# A nanobody against a peptidase M1 C-terminal domain

The target is a peptidase M1 alanyl aminopeptidase C-terminal domain-containing protein from Halothiobacillaceae, possibly represented here by a single domain. The site is a helical surface, and the binder is a 113-residue nanobody.

Target sequence: MLTAFEARWRHDPLVMDKWFALQAQRSDENALARVMALMEHPTFSIKNPNRVRALIGSFARINPLRFHDSSGSGYQWLADRIIELDAMNPQIAARMASVFNTWKRFDGNRAALMRGALKKIHDRPDCSADLAEITGKALGH

Starting nanobody: QVQLQESGGGLVQAGGSLRLSCAASGNISDFLWVGWYRQAPGKEREFVAAIFNDGAILYADSVKGRFTISRDNAKNTVYLQMNSLKPEDTAVYYCASSGRDYWGQGTQVTVSS

Computed backbone of the complex, before any changes:
């Protein structure tokens, strides 16, 4: 069931992009679960670059409390989304993967988890050239 | 269904040493990385060290210079050599792999004054 806001604006792509971004930025303990559920929203498509940036990009870049949860669940989720995106749009996948560029600046736990996410993406035999370049540079290759 | 089993814990006096082992039921070189975490009573589980399948190693600042992580693929085991032990190192030590999806049951380390 859509909220009153969603029902009114669901056909306006600029308003909906902002709405997805605002949902991605809510930092309560259910944040990742909410973002995962919103990928099933009728107006979301992983093939729509603006919607990907609004939902997935905002969670990774504008929700640091939950993206950097010490469990690493945000990193693993993002890595899986990057792998999915790489099959469709390697340039967007590479841009999303650049979130991990600063992994060395984090504590040992998060650094290990982020480096692991980078290797999961990079070491795939079907990794695109664009994605391999970004992730390789992040790993120090 | 990968299983991790820690061993080597015990009671040791401050300044002493212990070596922990993490044996895997599967091929340990297939994990992207294996790490050690520890949990003291009443505290959250904290990172200690990790070793990656490409040989890279990370340590928590609190153990750097005192602990050494290593891997022996022939024995299918990751080790944590703990030297210059302090009472603050007292905890249950867990090994974990691949984004912490697999955990051992833990081994108790107690460091007395």
């Amino acid at each position: 069931m859509l909220t009153a806001f969603e029902a009114r604006w669901r056909h306006d792509p600029l308003v909906m992009d902002k709405w997805f971004a605002l949902q991605a930025q809510r930092s309560d303990e259910n944040a990742l679960a909410r973002v995962m559920a919103l990928m099933e929203h009728p107006t979301f498509s992983i093939k729509n670059p603006n919607r990907v940036r609004a939902l997935i990009g905002s969670f990774a870049r504008i929700n640091p409390l939950r993206f950097h949860d010490s469990s690493g669940s945000g990193y693993q989720w993002l890595a899986d989304r990057i792998i999915e995106l790489d099959a469709m749009n390697p340039q967007i996948a590479a841009r999303m993967a650049s979130v991990f560029n600063t992994w060395k600046r984090f504590d040992g736990n998060r650094a290990a988890l982020m480096r692991g996410a980078l290797k999961k993406i990079h070491d795939r035999p079907d990794c695109s050239a664009d994605l391999a370049e970004i992730t390789g540079k992040a790993l120090g290759h | 269904q990968v299983q991790l089993q820690e061993s080597g814990g015990g009671l040791v006096q401050a300044g002493g040493s212990l070596r922990l082992s993490c044996a895997a039921s599967g091929n340990i070189s297939d994990f992207l990385w294996v790490g050690w975490y520890r949990q003291a009573p009443g505290k959250e589980r904290e990172f200690v060290a990790a070793i990656f399948n490409d040989g890279a190693i990370l340590y928590a600042d609190s153990v750097k210079g005192r602990f050494t992580i290593s891997r022996d693929n022939a024995k299918n085991t990751v080790y944590l050599q703990m030297n210059s032990l302090k009472p603050e190192d007292t905890a249950v030590y867990y090994c974990a792999s691949s984004g912490r999806d697999y955990w051992g049951q833990g081994t108790q380390v107690t460091v007395s004054s």

Numbering is sequential along each chain and follows no antibody scheme. Every structure and binding outcome here is computed rather than measured.

The site comprises the target's Q76, W103 and much of the stretch from G108 to K120, where small and nonpolar residues lie beside the basic R115, K119 and K120. Each candidate is made from the best design so far and compared with it. Mutations always refer to the binder.

## CDR1 and CDR2 near the target's K119

With L32R, the predicted hold on the target loosens greatly. L32, in CDR1, packs against the target's K119 and K120, whereas the arginine variant has no reliable pose. Leucine can lie along the hydrocarbon stems of lysines, and a charged replacement probably suits that role poorly.

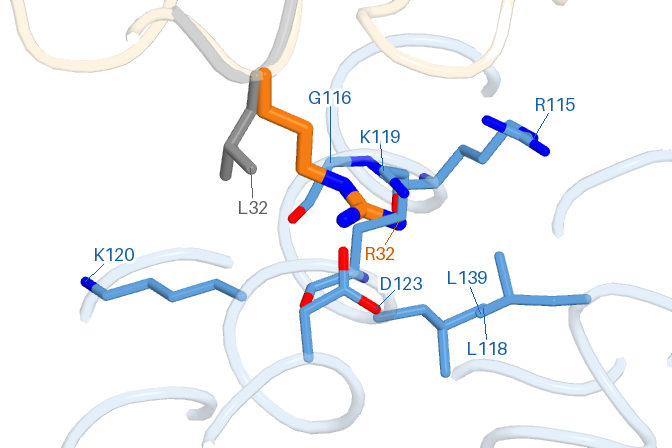
L32R overlaid on the earlier pose near target K119 and K120, with the old side chain gray, the new one orange and target residues blue. The close-ups each come from a single predicted structure, whose polar contacts are dashed; the text follows the consensus of the predictions, so the two can differ.

With F52E and D54Q applied in CDR2, modelled binding is sharply reduced. F52 rests on the target's A112 and R115, and D54 forms salt bridges with R115 and K119. The candidate gives up both an aromatic ring and those bridges and cannot be placed confidently. Either change could be responsible.

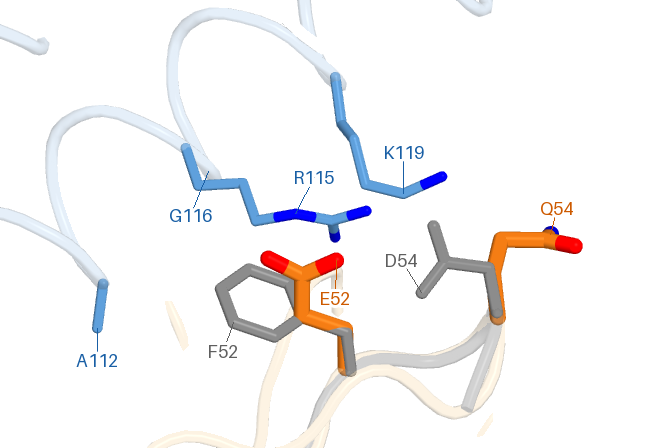
F52E and D54Q overlaid on the earlier pose near target A112, R115 and K119.

Carrying L32E and R100K, the binder is expected to bind far less readily. L32 contacts the target's lysines and R100, in CDR3, hydrogen-bonds to the backbone of its S70, but no dependable pose emerges once both change. Glutamate might seem a natural partner for lysine, yet it brings no evident rescue, although R100K clouds the comparison.

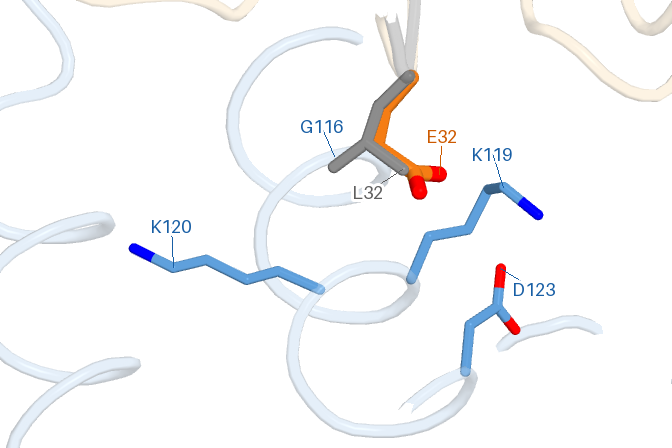
L32E overlaid on the earlier pose near target K119 and K120.

## CDR3 and the edge of CDR2

With R100G in place, the model suggests that the binder binds better. The hydrogen bond to the target's S70 disappears, and glycine makes no stable contact. Elsewhere, the binder's W33 gains packing on A112, while its Y37 stops packing on N109. Removing the long side chain may let the binder settle differently, though the contacts do not establish this. R100G is carried forward.

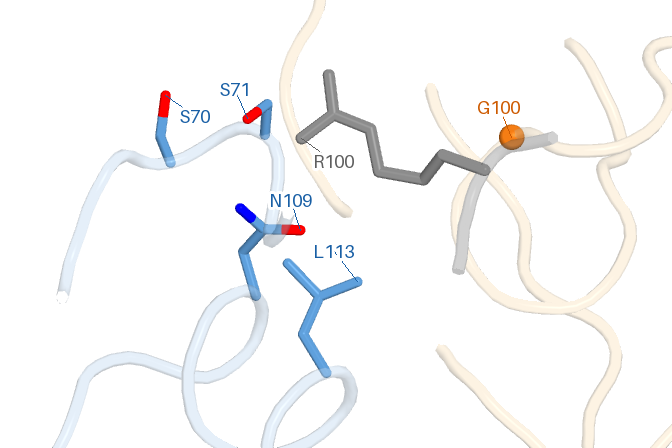
R100G with target S70, S71, N109 and L113.

L58W greatly loosens the computed hold. L58, in CDR2, sits against the target's W103, A111 and A112, and the tryptophan variant finds no convincing pose. The double ring may be too large for this space.

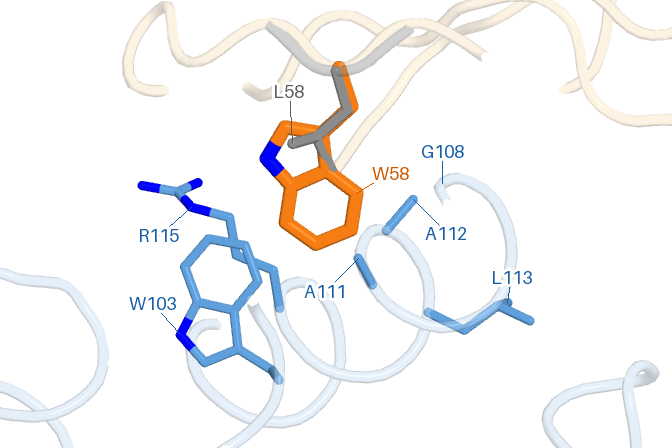
L58W overlaid on the earlier pose near target W103, A111 and A112.

With N53S and L58F applied, predicted binding is roughly maintained. Serine loses the hydrogen bond from N53 to the target's K119, while F58 keeps leucine's partners and adds R115. The binder's L32 and F52 gain contact with G116, but L32 leaves K120, and W33 and F47 leave A112. Gains and losses may cancel, and neither mutation is retained.

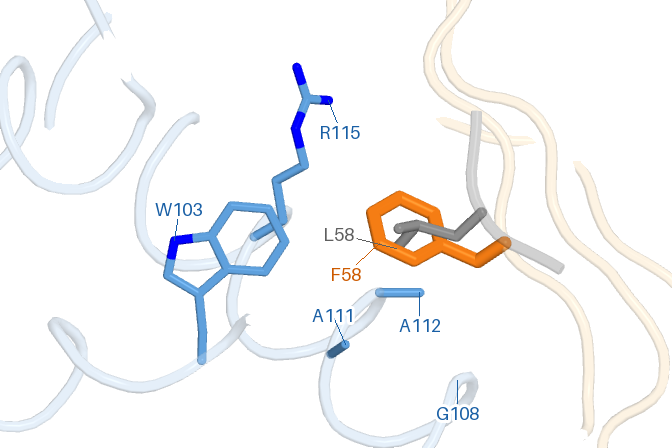
L58F with target W103, A111, A112 and R115.

## Along the helix from A112 to K120

With W33F, the binder is predicted to bind less readily. W33, in CDR1, packs on the target's A112 and L113, and phenylalanine keeps both and adds G116. The contacts do not explain the decline.

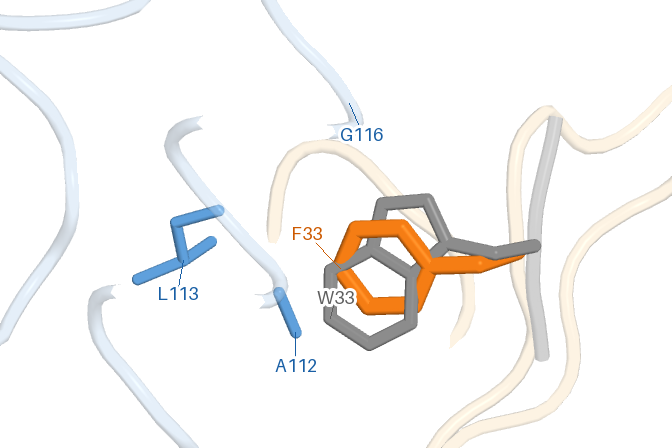
W33F with target A112, L113 and G116.

G99A yields a binder that is modelled to bind much worse. G99, in CDR3, only grazes the target's L113, alanine makes no lasting contact, and the binder's W33 loses its packing on A112. These small differences do not account for so large a drop.

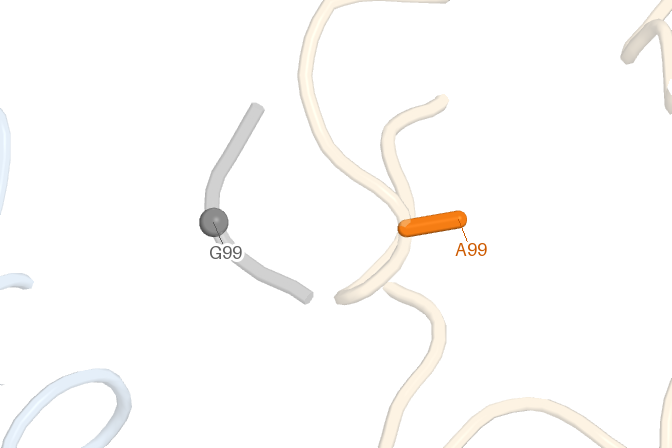
G99A with the old binder overlaid on the new pose and no target residue close enough to draw.

With F52W and D54E, the expected hold loosens markedly. Both mutations preserve chemical character but enlarge the side chain, one over the target's A112 and R115, the other at the salt bridges to R115 and K119. No trustworthy pose results, which suggests that at least one position is sensitive to size.

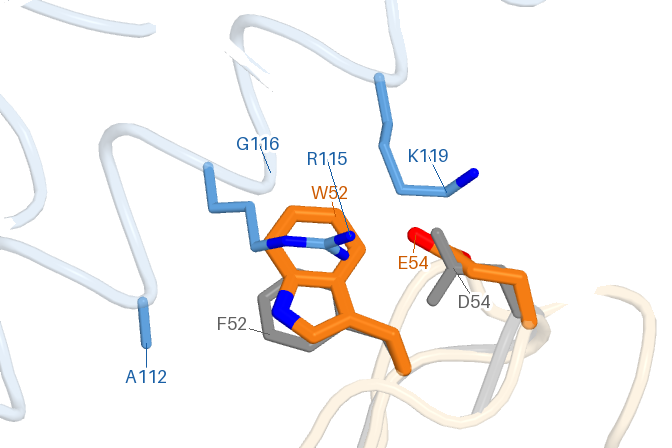
F52W and D54E overlaid on the earlier pose near target A112, R115 and K119.

With L32I and G99F applied, computed binding is enhanced. In the best design so far, L32 packs only on the target's K120, whereas I32 spans G116, K119 and K120. F99 has no consistent contact in this model, and the binder's W33 loses its packing on A112. The branched isoleucine may fit the helix better, but neither mutation can be credited alone. Both are carried forward.

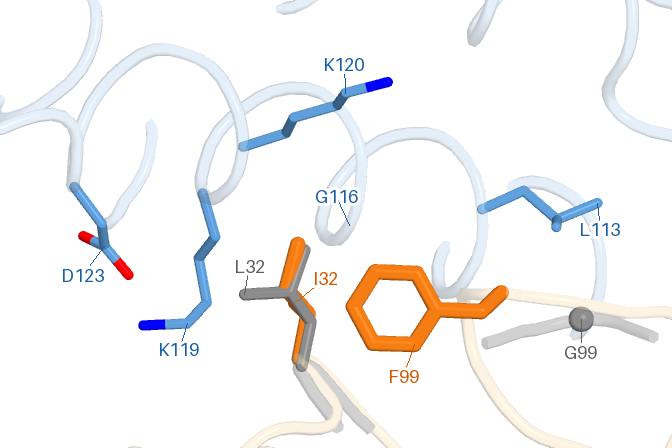
L32I and G99F with target L113, G116, K119 and K120.

Given W33F in this new background, the binder is predicted to bind more readily. Tryptophan now only brushes the target's A112, L113 and G116, while phenylalanine packs against them, although the binder's Y37 loses its hydrogen bond to N109. The same mutation was unfavorable before I32 and F99 arrived, so the preferred ring size appears to depend on those residues. W33F is kept.

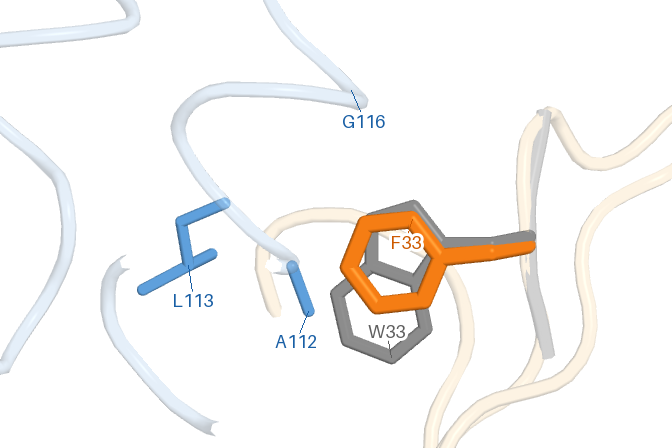
W33F with target A112, L113 and G116.

## The rings over the target's A112

With F52Y in place, the model points to worse binding. Tyrosine retains phenylalanine's packing on the target's A112, R115 and now K119, and adds a hydrogen bond to the A112 backbone. That bond may not repay the cost of removing the hydroxyl from water.

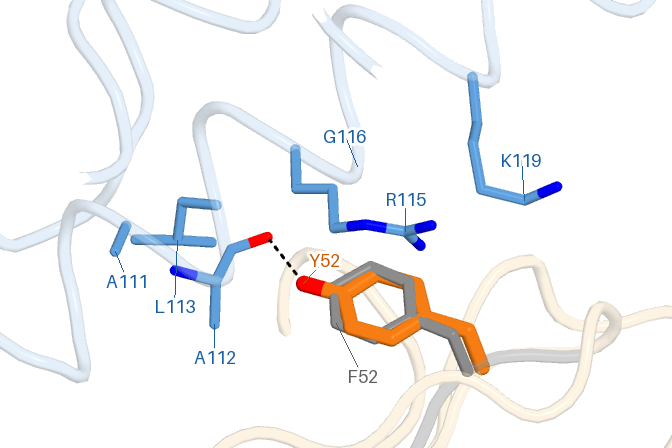
F52Y with target A112, R115 and K119.

With F33K, the predicted hold loosens greatly. Of the ring's partners on the target, A112, L113 and G116, lysine keeps only A112, and the pose shifts. A flexible, charged side chain is probably a poor cover for this nonpolar patch.

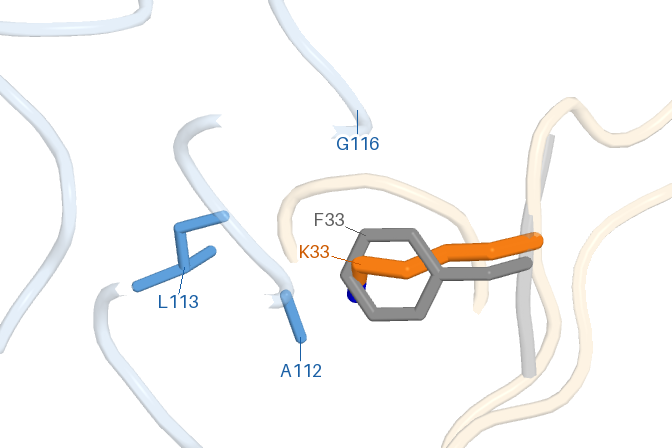
F33K with target A112, L113 and G116.

## CDR2 and position 99 of CDR3

Applying A50I and F99L sharply reduces modelled binding. In the best design so far, F99 packs on the target's Q76, L113, G116 and A117, while A50, in CDR2, is only just in reach of A112. The candidate has no reliable pose. Crowding at position 50 and loss of the ring at 99 are both possible causes.

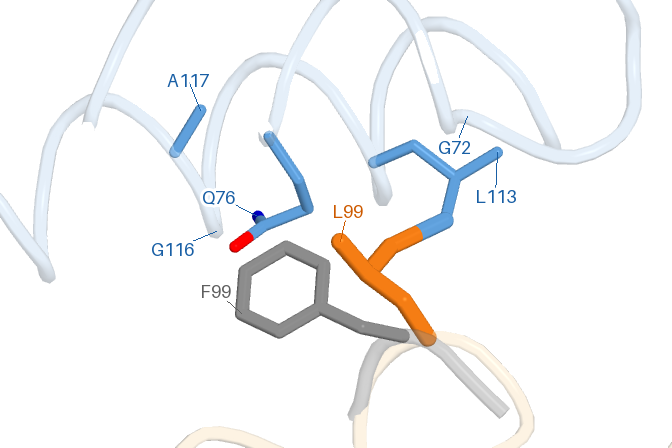
F99L with target Q76, L113, G116 and A117.

With A56S and F99I, the binder is expected to bind far less readily. A56, in CDR2, makes only glancing contact with the target's R115, whereas F99 covers a broad patch. The variant cannot be placed with confidence. Losing the ring seems the likelier cause, but the serine's effect is not separated.

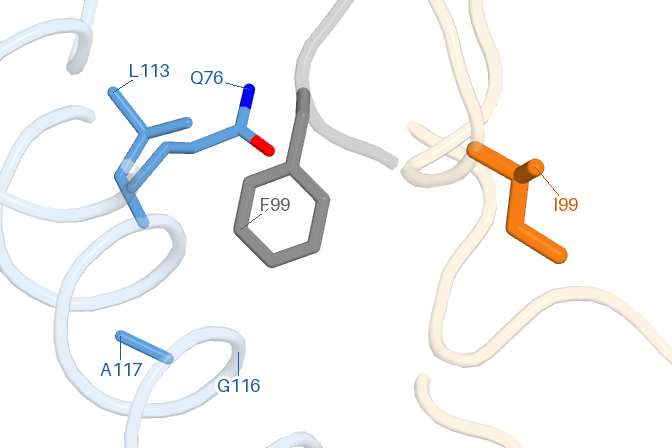
F99I overlaid on the earlier pose near target Q76, L113, G116 and A117.

With F52L in place, computed binding is much worse. The packing of F52 on the target's A112, R115 and K119 gives way to an uncertain pose. Leucine is nonpolar too, so hydrophobicity alone appears insufficient.

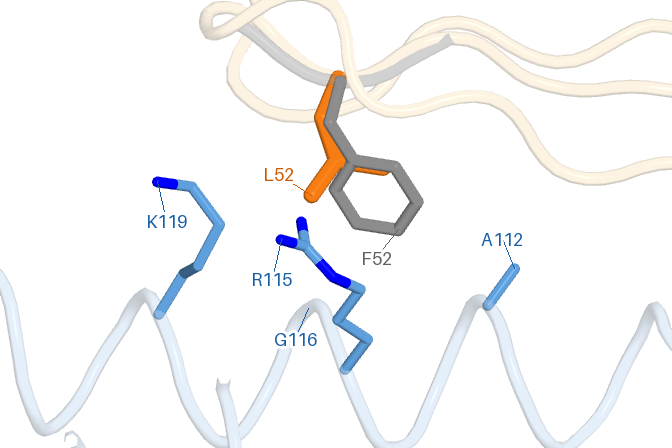
F52L overlaid on the earlier pose near target A112, R115 and K119.

F52M loosens the predicted hold severely. Methionine is long and flexible, yet it yields no dependable pose in place of the same ring. A flat aromatic face probably suits the target's A112 and the neighboring basic side chains better.

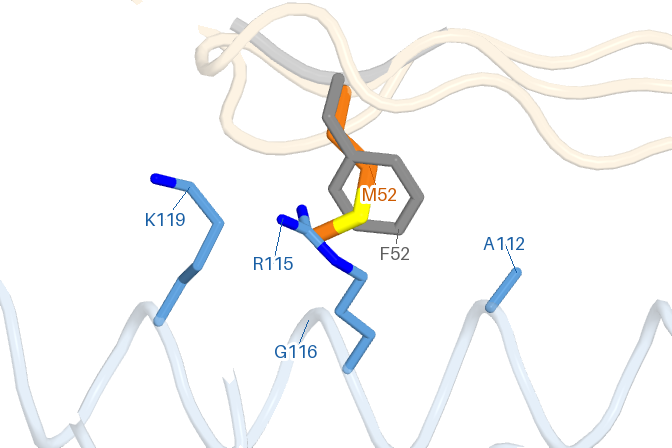
F52M overlaid on the earlier pose near target A112, R115 and K119.

With A50R and F99S applied, expected binding is greatly reduced, and no convincing pose forms. Arginine brings bulk and charge to a position next to the target's A112, while serine removes the ring from L113, G116 and A117. Either could disrupt the interface.

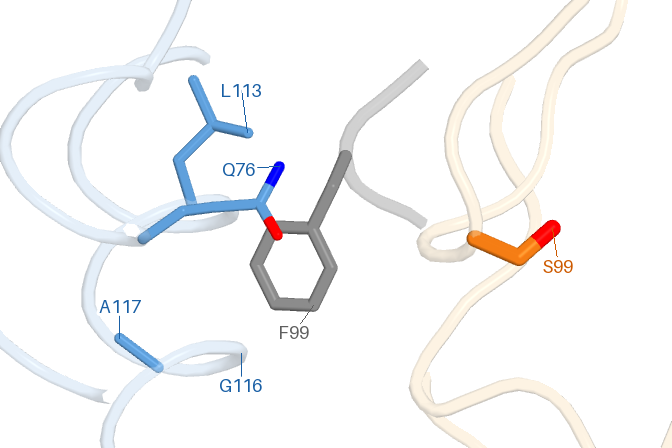
F99S overlaid on the earlier pose near target Q76, L113, G116 and A117.

## The resulting interface

The best design overall combines L32I, W33F, G99F and R100G. It has a confidently modelled interface and is predicted to bind far better than the starting nanobody.

Final sequence: QVQLQESGGGLVQAGGSLRLSCAASGNISDFIFVGWYRQAPGKEREFVAAIFNDGAILYADSVKGRFTISRDNAKNTVYLQMNSLKPEDTAVYYCASSFGDYWGQGTQVTVSS

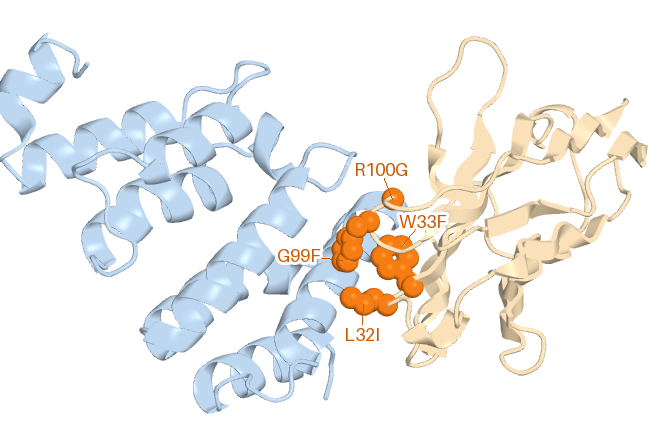
The whole final complex, with the target pale blue, the binder pale orange and side chains that differ from the start as orange spheres.

The predictions favor nonpolar cover along the target's helix. The binder's I32 lies on G116, K119 and K120, F33 on A112, L113 and G116, and F99 on Q76, L113, G116 and A117. Phenylalanine is preferred at 33 only once I32 and F99 are present. F52, against A112, R115 and K119, outperforms tyrosine, leucine and methionine. The framework's F47, never varied, covers G108, N109 and A112, and L58 meets W103, A111 and A112.

At the target's basic residues, the favored design keeps D54 paired with R115 and K119, and N53 hydrogen-bonded to K119, although neither is tested alone. Glycine is preferred to arginine at position 100 despite the lost hydrogen bond.

The predictions argue against charge at binder positions 32 and 33, tryptophan at 58, alanine at 99 and any tested replacement of F52. On the weaker evidence of paired mutations, they also discourage enlarging A50, altering D54 or giving up the ring at 99.